# Designing a nanobody against a Brassica protein

The target is the No apical meristem-associated C-terminal domain-containing protein from Brassica.

Target sequence, possibly a single domain: MRPPGVKATKSRGKKTVDEENAMKKFETMWNIKQQDMAMKERLSKMRFLDSLVAKKEHLSDYEEALKQKFTKELLFN

Starting nanobody, numbered sequentially along the chain: QVQLQESGGGLVQAGGSLRLSCAASGSTISTGFVTWYRQAPGKQREWVATMTLSGSTSYASSVEGRFTLSRDNAKNTVYLQMNSLKPEDTAVYYCNLLTVVGEYWGQGTQVTVSS

Predicted structure:
């Protein structure tokens, strides 16, 4: 958003400041949502890996591959 | 503020044992995965062992059968019992706590295994 010209009235200047504040508030809410989604994704991966580790005795070849994949993803960076 | 303090490192002869401790403050250690990594000079950091949220354990093939994780919730501490140590186990050992909200590292403790 481009502010009005350099000679904008107080009313127009106040409107531009109000729009800027609303955008900052929206950006803050959006960032919080993105952090929440990242945390939920991390929790899901942790729970899944935990379930595979807990089933040590009889993992299929596919489950063993997934265990290795998520071990590398979460723990090896 | 979450802090991890490793201890128990030192110099030991091959075939010997050490027990490393990772004591946590600012977070309950059972709320995350606790992982030991190690790094020898000039090498990349290596995953060693992980204790999951449920307390299940997984080990790198190079240490399985020799190293054992355990947890004492009353002391908020995870232990790594290292038996049958070899010169190739020589490294700085780092404790890591991975929770839903963050990842935290200790300062490291040196383990040196002489032949």
């Amino acid at each position: 958003m481009r502010p009005p010209g350099v000679k904008a009235t107080k009313s127009r200047g106040k409107k531009t400041v109000d729009e800027e504040n609303a955008m900052k508030k929206f950006e803050t809410m959006w960032n919080i949502k993105q952090q929440d989604m990242a945390m939920k994704e991390r929790l899901s991966k942790m729970r899944f890996l935990d379930s595979l580790v807990a089933k040590k005795e009889h993992l299929s070849d596919y489950e063993e591959a997934l265990k290795q994949k998520f071990t590398k993803e979460l723990l090896f960076n | 503020q979450v802090q991890l303090q490793e201890s128990g490192g030192g110099l030991v002869q091959a075939g010997g044992s050490l027990r490393l401790s990772c004591a946590a403050s600012g977070s309950t250690i059972s709320t995350g995965f606790v992982t030991w990594y190690r790094q020898a000079p000039g090498k990349q950091r290596e995953w060693v062992a992980t204790m999951t949220l449920s307390g299940s354990t997984s080990y790198a093939s190079s240490v399985e059968g020799r190293f054992t994780l355990s947890r004492d919730n009353a002391k908020n501490t995870v232990y790594l019992q290292m038996n049958s140590l070899k010169p190739e186990d020589t490294a700085v050992y780092y404790c890591n706590l991975l929770t839903v909200v963050g990842e935290y590292w200790g300062q490291g403790t040196q383990v040196t295994v002489s032949s």

All structures and binding effects here are model predictions, and experiments might show something different.

## 1. F33L

Problem: Can leucine stand in for the binder's Phe33, in CDR1?

Solution: F33L ranks lower, so the starting nanobody remains the working design. Phe33 rests against the target's Met46, Leu49 and Asp50. The mutant cannot be placed reliably, but leucine may cover that surface less well than a broad ring.

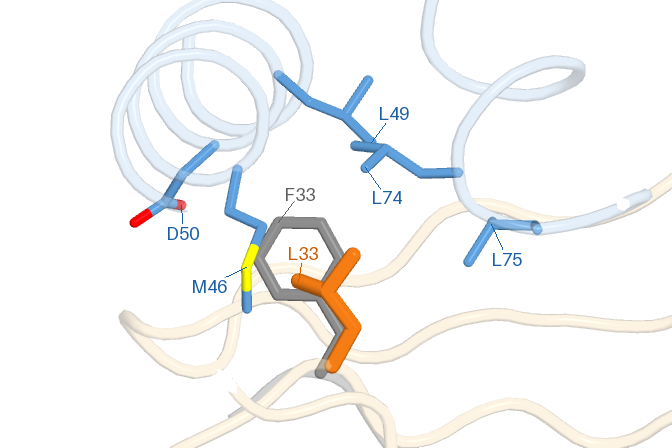
F33L, with the old side chain in gray, the new in orange, and target Met46, Leu49, Asp50, Leu74 and Leu75 in blue. In every panel, a dashed line is a polar contact in that particular model; the text counts only contacts that most of the models share.

## 2. L53M

Problem: What happens when the binder's Leu53, in CDR2, becomes methionine?

Solution: L53M is a predicted gain and joins the working design. Leucine only grazes target Met46 and Asp50. Methionine packs against Met46 and Arg47, and its backbone hydrogen-bonds to Asp50. Its longer, flexible chain probably reaches surface that leucine misses.

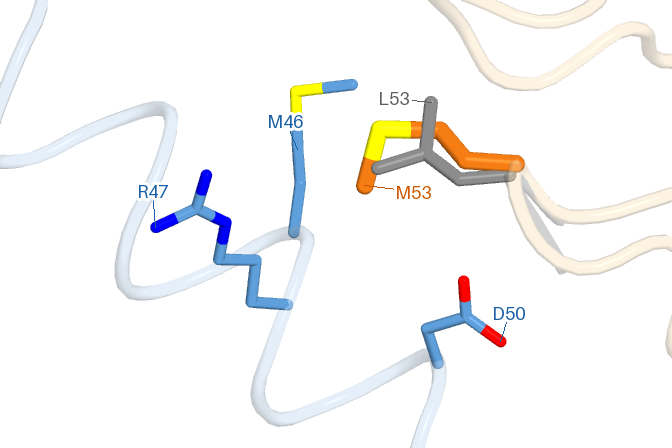
L53M beside target Met46, Arg47 and Asp50.

## 3. T99N

Problem: Does asparagine in place of CDR3's Thr99 matter?

Solution: T99N ranks about the same and is not kept. Both residues hydrogen-bond to target Arg42 through the binder's backbone, which may explain why the side chain matters little.

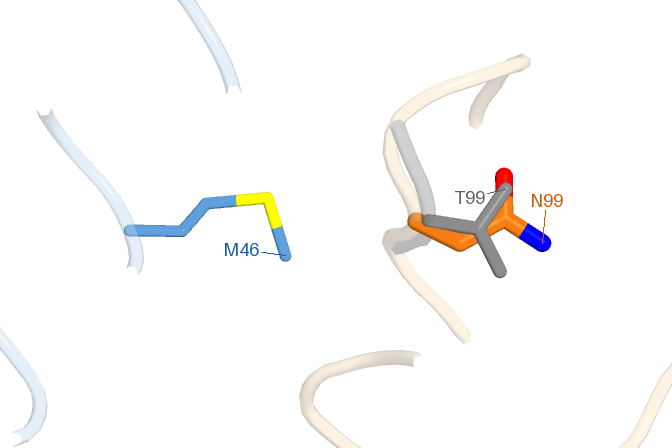
T99N near target Met46.

## 4. L98S

Problem: How does a small, polar serine fare at CDR3's Leu98?

Solution: L98S brings no clear predicted change, so leucine stays. Packing on target Met46 and Leu74 gives way to hydrogen bonds with Arg42 and the Leu74 backbone, while binder Tyr37 picks up target Phe76. These changes may offset each other.

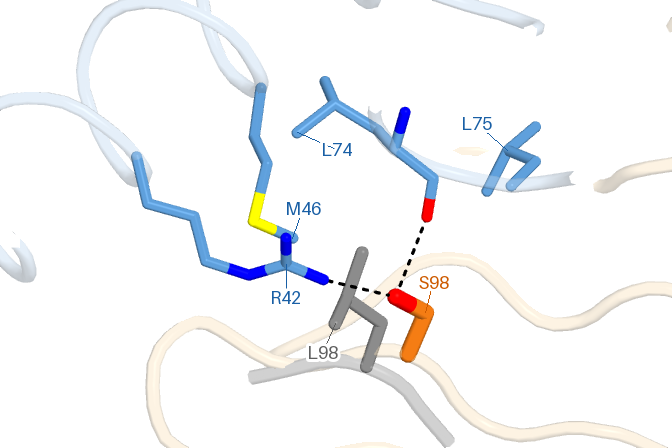
L98S among target Arg42, Met46, Leu74 and Leu75.

## 5. T52L

Problem: What if the binder's Thr52, in CDR2, becomes leucine?

Solution: T52L is a large predicted loss and is dropped. Threonine hydrogen-bonds to target Asp50 and packs against Asp50 and Val53. The mutant's placement is uncertain, but leucine has no hydroxyl to supply that bond, a likely cause.

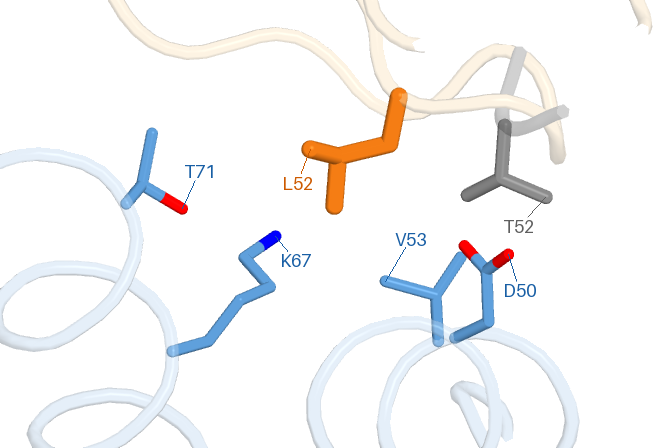
T52L with target Asp50, Val53, Lys67 and Thr71.

## 6. T52I

Problem: How does isoleucine, beta-branched like threonine, do at binder position 52?

Solution: T52I ranks far lower, and Thr52 stays. No dependable pose emerges here either. Branching alone seems unable to replace a small residue that donates a hydrogen bond to target Asp50.

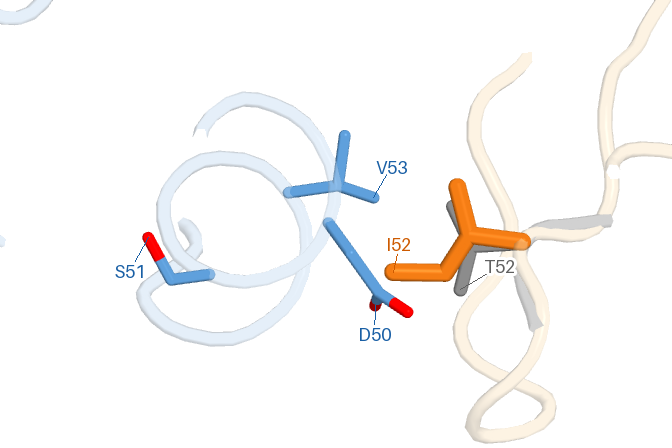
T52I laid onto the working design's pose, near target Asp50, Ser51 and Val53.

## 7. L98R

Problem: What does a long, charged arginine do at the binder's Leu98?

Solution: L98R ranks about level and is set aside. Arginine gives up target Met46 but packs on Leu74 and Leu75 and hydrogen-bonds to their backbones. Binder Val100 also gains a backbone bond to target Arg42. As with serine, new contacts seem only to compensate for lost ones.

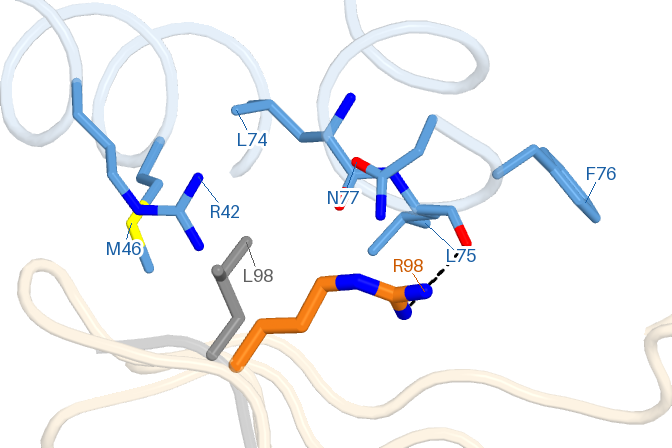
L98R with target Arg42, Met46 and Leu74 through Asn77.

## 8. E103R

Problem: What follows from reversing the charge of CDR3's Glu103?

Solution: E103R is expected to help and is carried forward. Glutamate only brushes target Arg42, whereas arginine hydrogen-bonds to the backbone of target Leu74, and binder Val101 now meets target Met39. These additions apparently outweigh placing a positive charge close to Arg42.

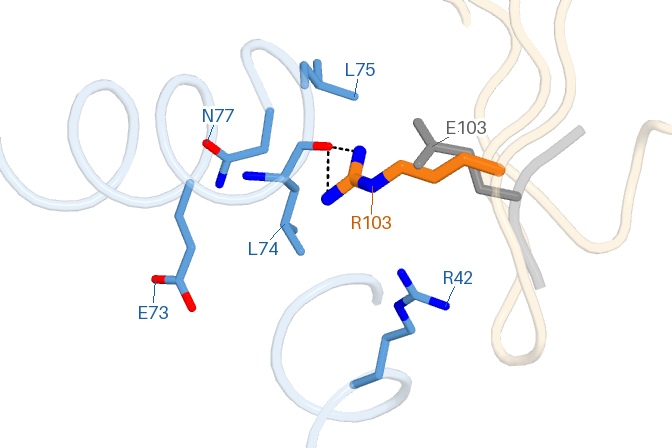
E103R near target Arg42, Glu73, Leu74, Leu75 and Asn77.

## 9. T28D

Problem: Does a negative charge at CDR1's Thr28 make a difference?

Solution: T28D is predicted to be neutral and is not adopted. Neither residue keeps up contact with the target, so the charge presumably has no partner.

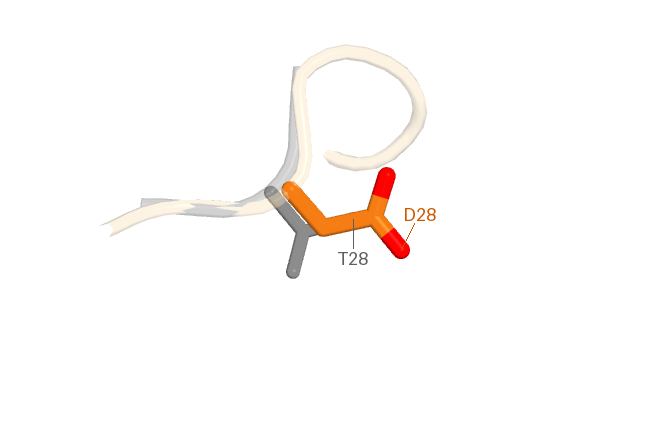
T28D, with no target residue close enough to draw.

## 10. S58V

Problem: How does hydrophobic valine compare with CDR2's Ser58?

Solution: S58V leaves the ranking about where it is, and serine stays. Serine skims target Val53 and Lys67, and valine skims only Val53, probably too lightly to bury much surface.

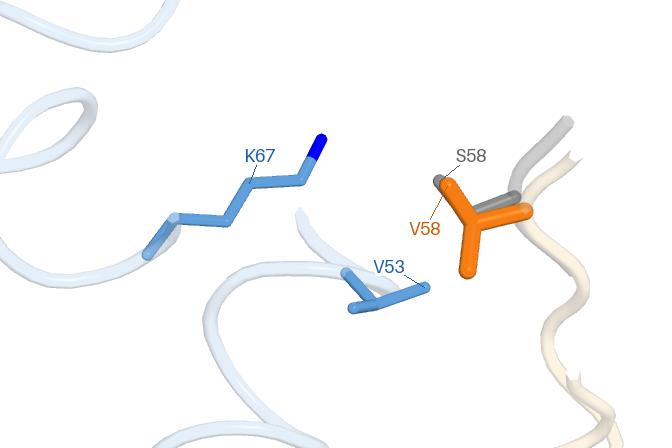
S58V beside target Val53 and Lys67.

## 11. F33I

Problem: Does isoleucine suit the site of the binder's Phe33?

Solution: F33I is expected to hurt and is discarded. Isoleucine keeps target Met46 and Leu75 but loses Leu49 and Asp50, and binder Met53 loses its backbone bond to Asp50. Together with F33L, this suggests that the patch favors the ring's breadth over smaller aliphatic chains.

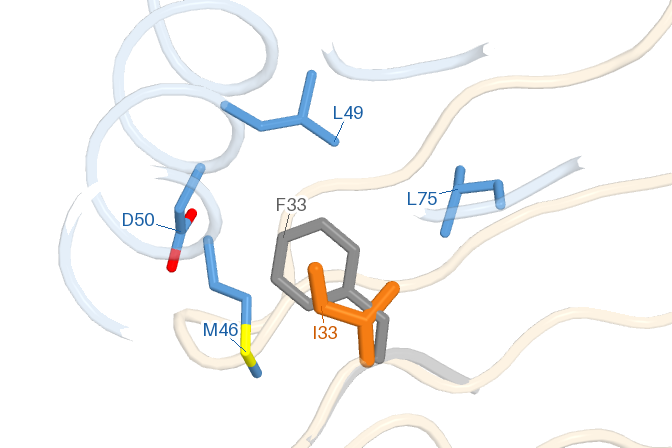
F33I against target Met46, Leu49, Asp50 and Leu75.

## 12. T50K

Problem: What comes of putting lysine at CDR2's Thr50?

Solution: T50K ranks far lower, so threonine remains. Both residues pack on target Leu75, and lysine adds a hydrogen bond to Thr71. Elsewhere, the binder gains contacts with target Leu75 and Phe76 and escapes the like charge of Arg42, while its Val101 leaves target Met39. These contacts do not explain the loss, though confining a charge beside a leucine may be costly.

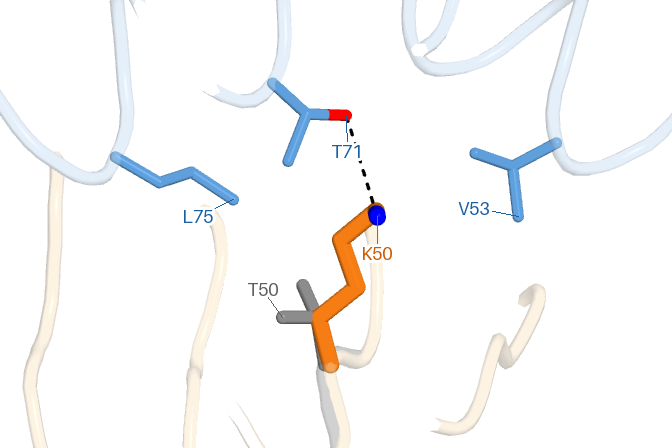
T50K with target Val53, Thr71 and Leu75.

## 13. V100P

Problem: How does CDR3 respond to proline in place of Val100?

Solution: V100P ranks higher and enters the working design. Valine packs on target Leu43 alone, while proline lies against Met39, Leu43 and Met46. Its compact ring seems to fit this hydrophobic helix face and may also steady the loop.

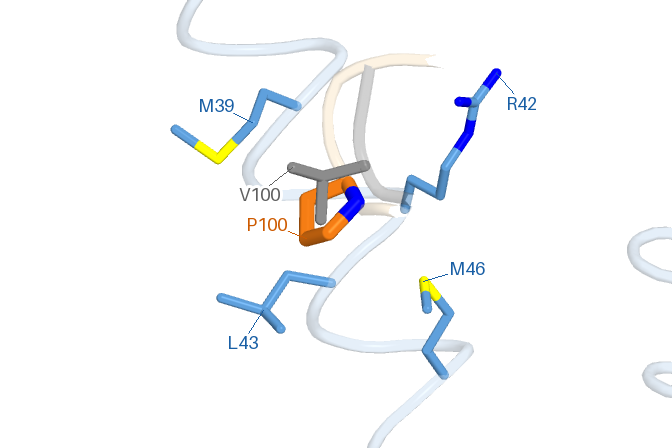
V100P facing target Met39, Arg42, Leu43 and Met46.

## 14. T35V

Problem: What if CDR1's Thr35 trades its hydroxyl for a methyl, becoming valine?

Solution: T35V is a predicted loss and is left behind. Threonine hardly reaches target Leu75, whereas valine packs on it, as does binder Arg103, now clear of target Arg42. However, binder Met53 loses its backbone bond to target Asp50, and binder Leu98 leaves Arg42. Closer local packing may come at the expense of the wider fit.

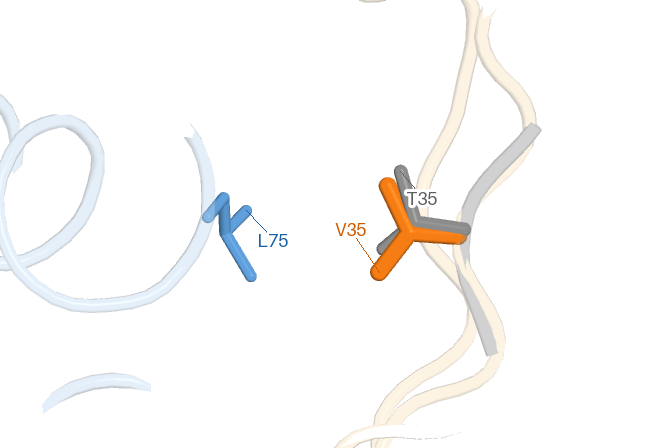
T35V next to target Leu75.

## 15. T52D

Problem: Can another polar residue, aspartate, replace the binder's Thr52?

Solution: T52D is expected to hurt greatly and is not kept. The hydrogen bond to target Asp50 is replaced by neighboring negative charges, which probably repel. Binder Phe33 loses Asp50, and binder Ser56 loses target Val53 and Ala54. New contacts from binder Met53 to Asp50 and from the Pro100 backbone to target Arg42 appear insufficient.

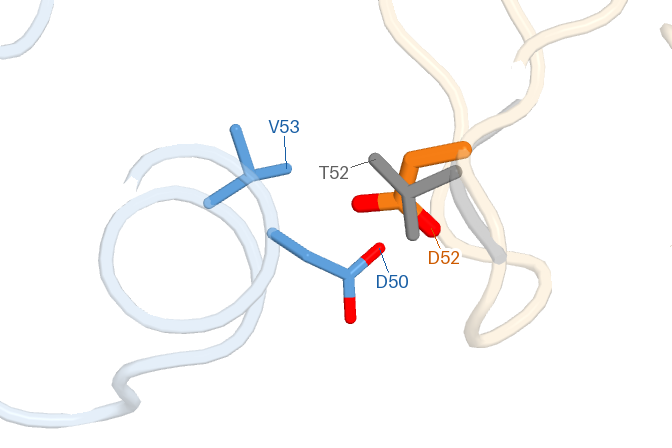
T52D beside target Asp50 and Val53.

## 16. S56W

Problem: What does tryptophan's larger surface do at CDR2's Ser56?

Solution: S56W brings a large predicted loss, so serine stays. Serine sits against target Val53 and Ala54, but tryptophan keeps only Ala54. Binder Met53 loses its backbone bond to target Asp50, and binder Pro100 loses target Met39, suggesting that the bulky ring shifts the whole binder.

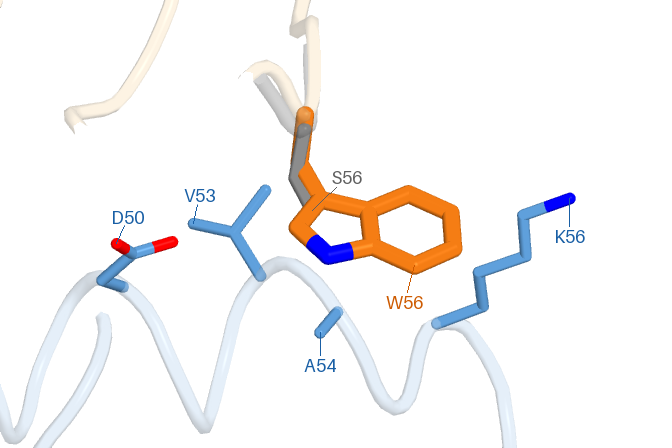
S56W near target Asp50, Val53, Ala54 and Lys56.

## 17. I29V

Problem: Does shortening CDR1's Ile29 to valine have an effect?

Solution: I29V ranks about the same and is not taken up. Neither side chain touches the target consistently, so the missing carbon probably costs the interface nothing.

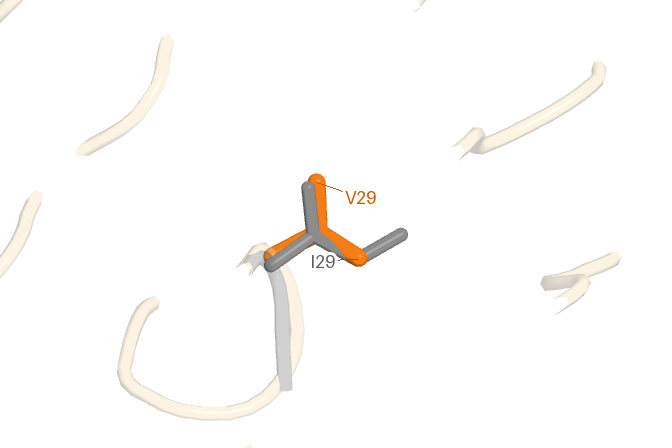
I29V, with no target residue within drawing range.

## 18. T28D

Problem: How does aspartate at the binder's Thr28 fare now that Pro100 is present?

Solution: T28D again shows no clear predicted change, and threonine stays. The position still makes no lasting contact with the target.

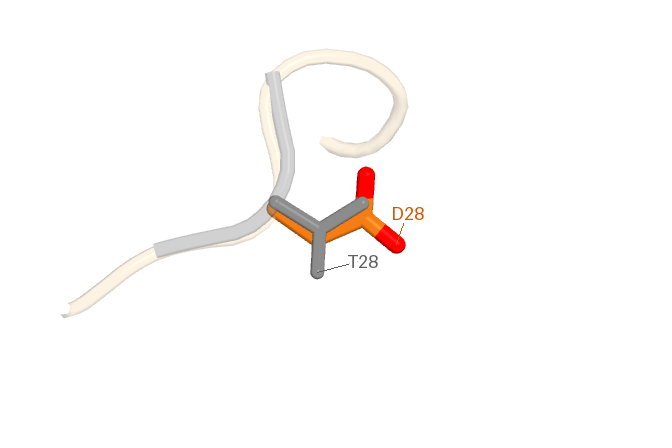
T28D, with no target residue near enough to show.

## What this target wants from a binder

The best design carries L53M+E103R+V100P. It ranks far higher than the start, and its interface is predicted with moderate confidence.

Final sequence: QVQLQESGGGLVQAGGSLRLSCAASGSTISTGFVTWYRQAPGKQREWVATMTMSGSTSYASSVEGRFTLSRDNAKNTVYLQMNSLKPEDTAVYYCNLLTPVGRYWGQGTQVTVSS

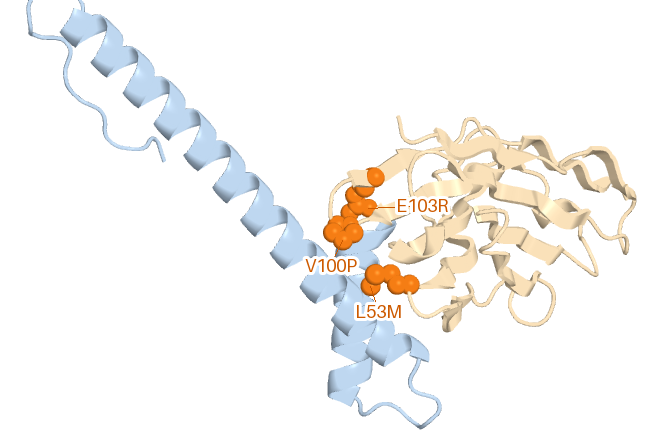
The final complex, with the target pale blue, the binder pale orange and the side chains of L53M+E103R+V100P as orange spheres.

The predictions favor hydrophobic cover along the target helix around Met46: a broad ring at binder position 33, flexible methionine at 53 and compact proline at 100. Target Asp50 appears to want hydrogen-bond donors, supplied by binder Thr52, Ser54 and the Met53 backbone. The binder's Thr99 backbone bonds to target Arg42, and position 98 tolerates leucine, serine or arginine.

Near the target's C-terminus, the predictions favor arginine at binder position 103, which reaches the backbone of target Leu74. Binder Tyr37 and Thr50 rest on target Leu75, and binder Trp47 on target Phe76, although no mutant tests those aromatic framework residues.

The predictions disfavor aliphatic or acidic replacements for binder Thr52, smaller aliphatic chains at 33, lysine at 50, tryptophan at 56 and valine at 35. A new contact is best judged alongside what the rest of the interface gives up for it.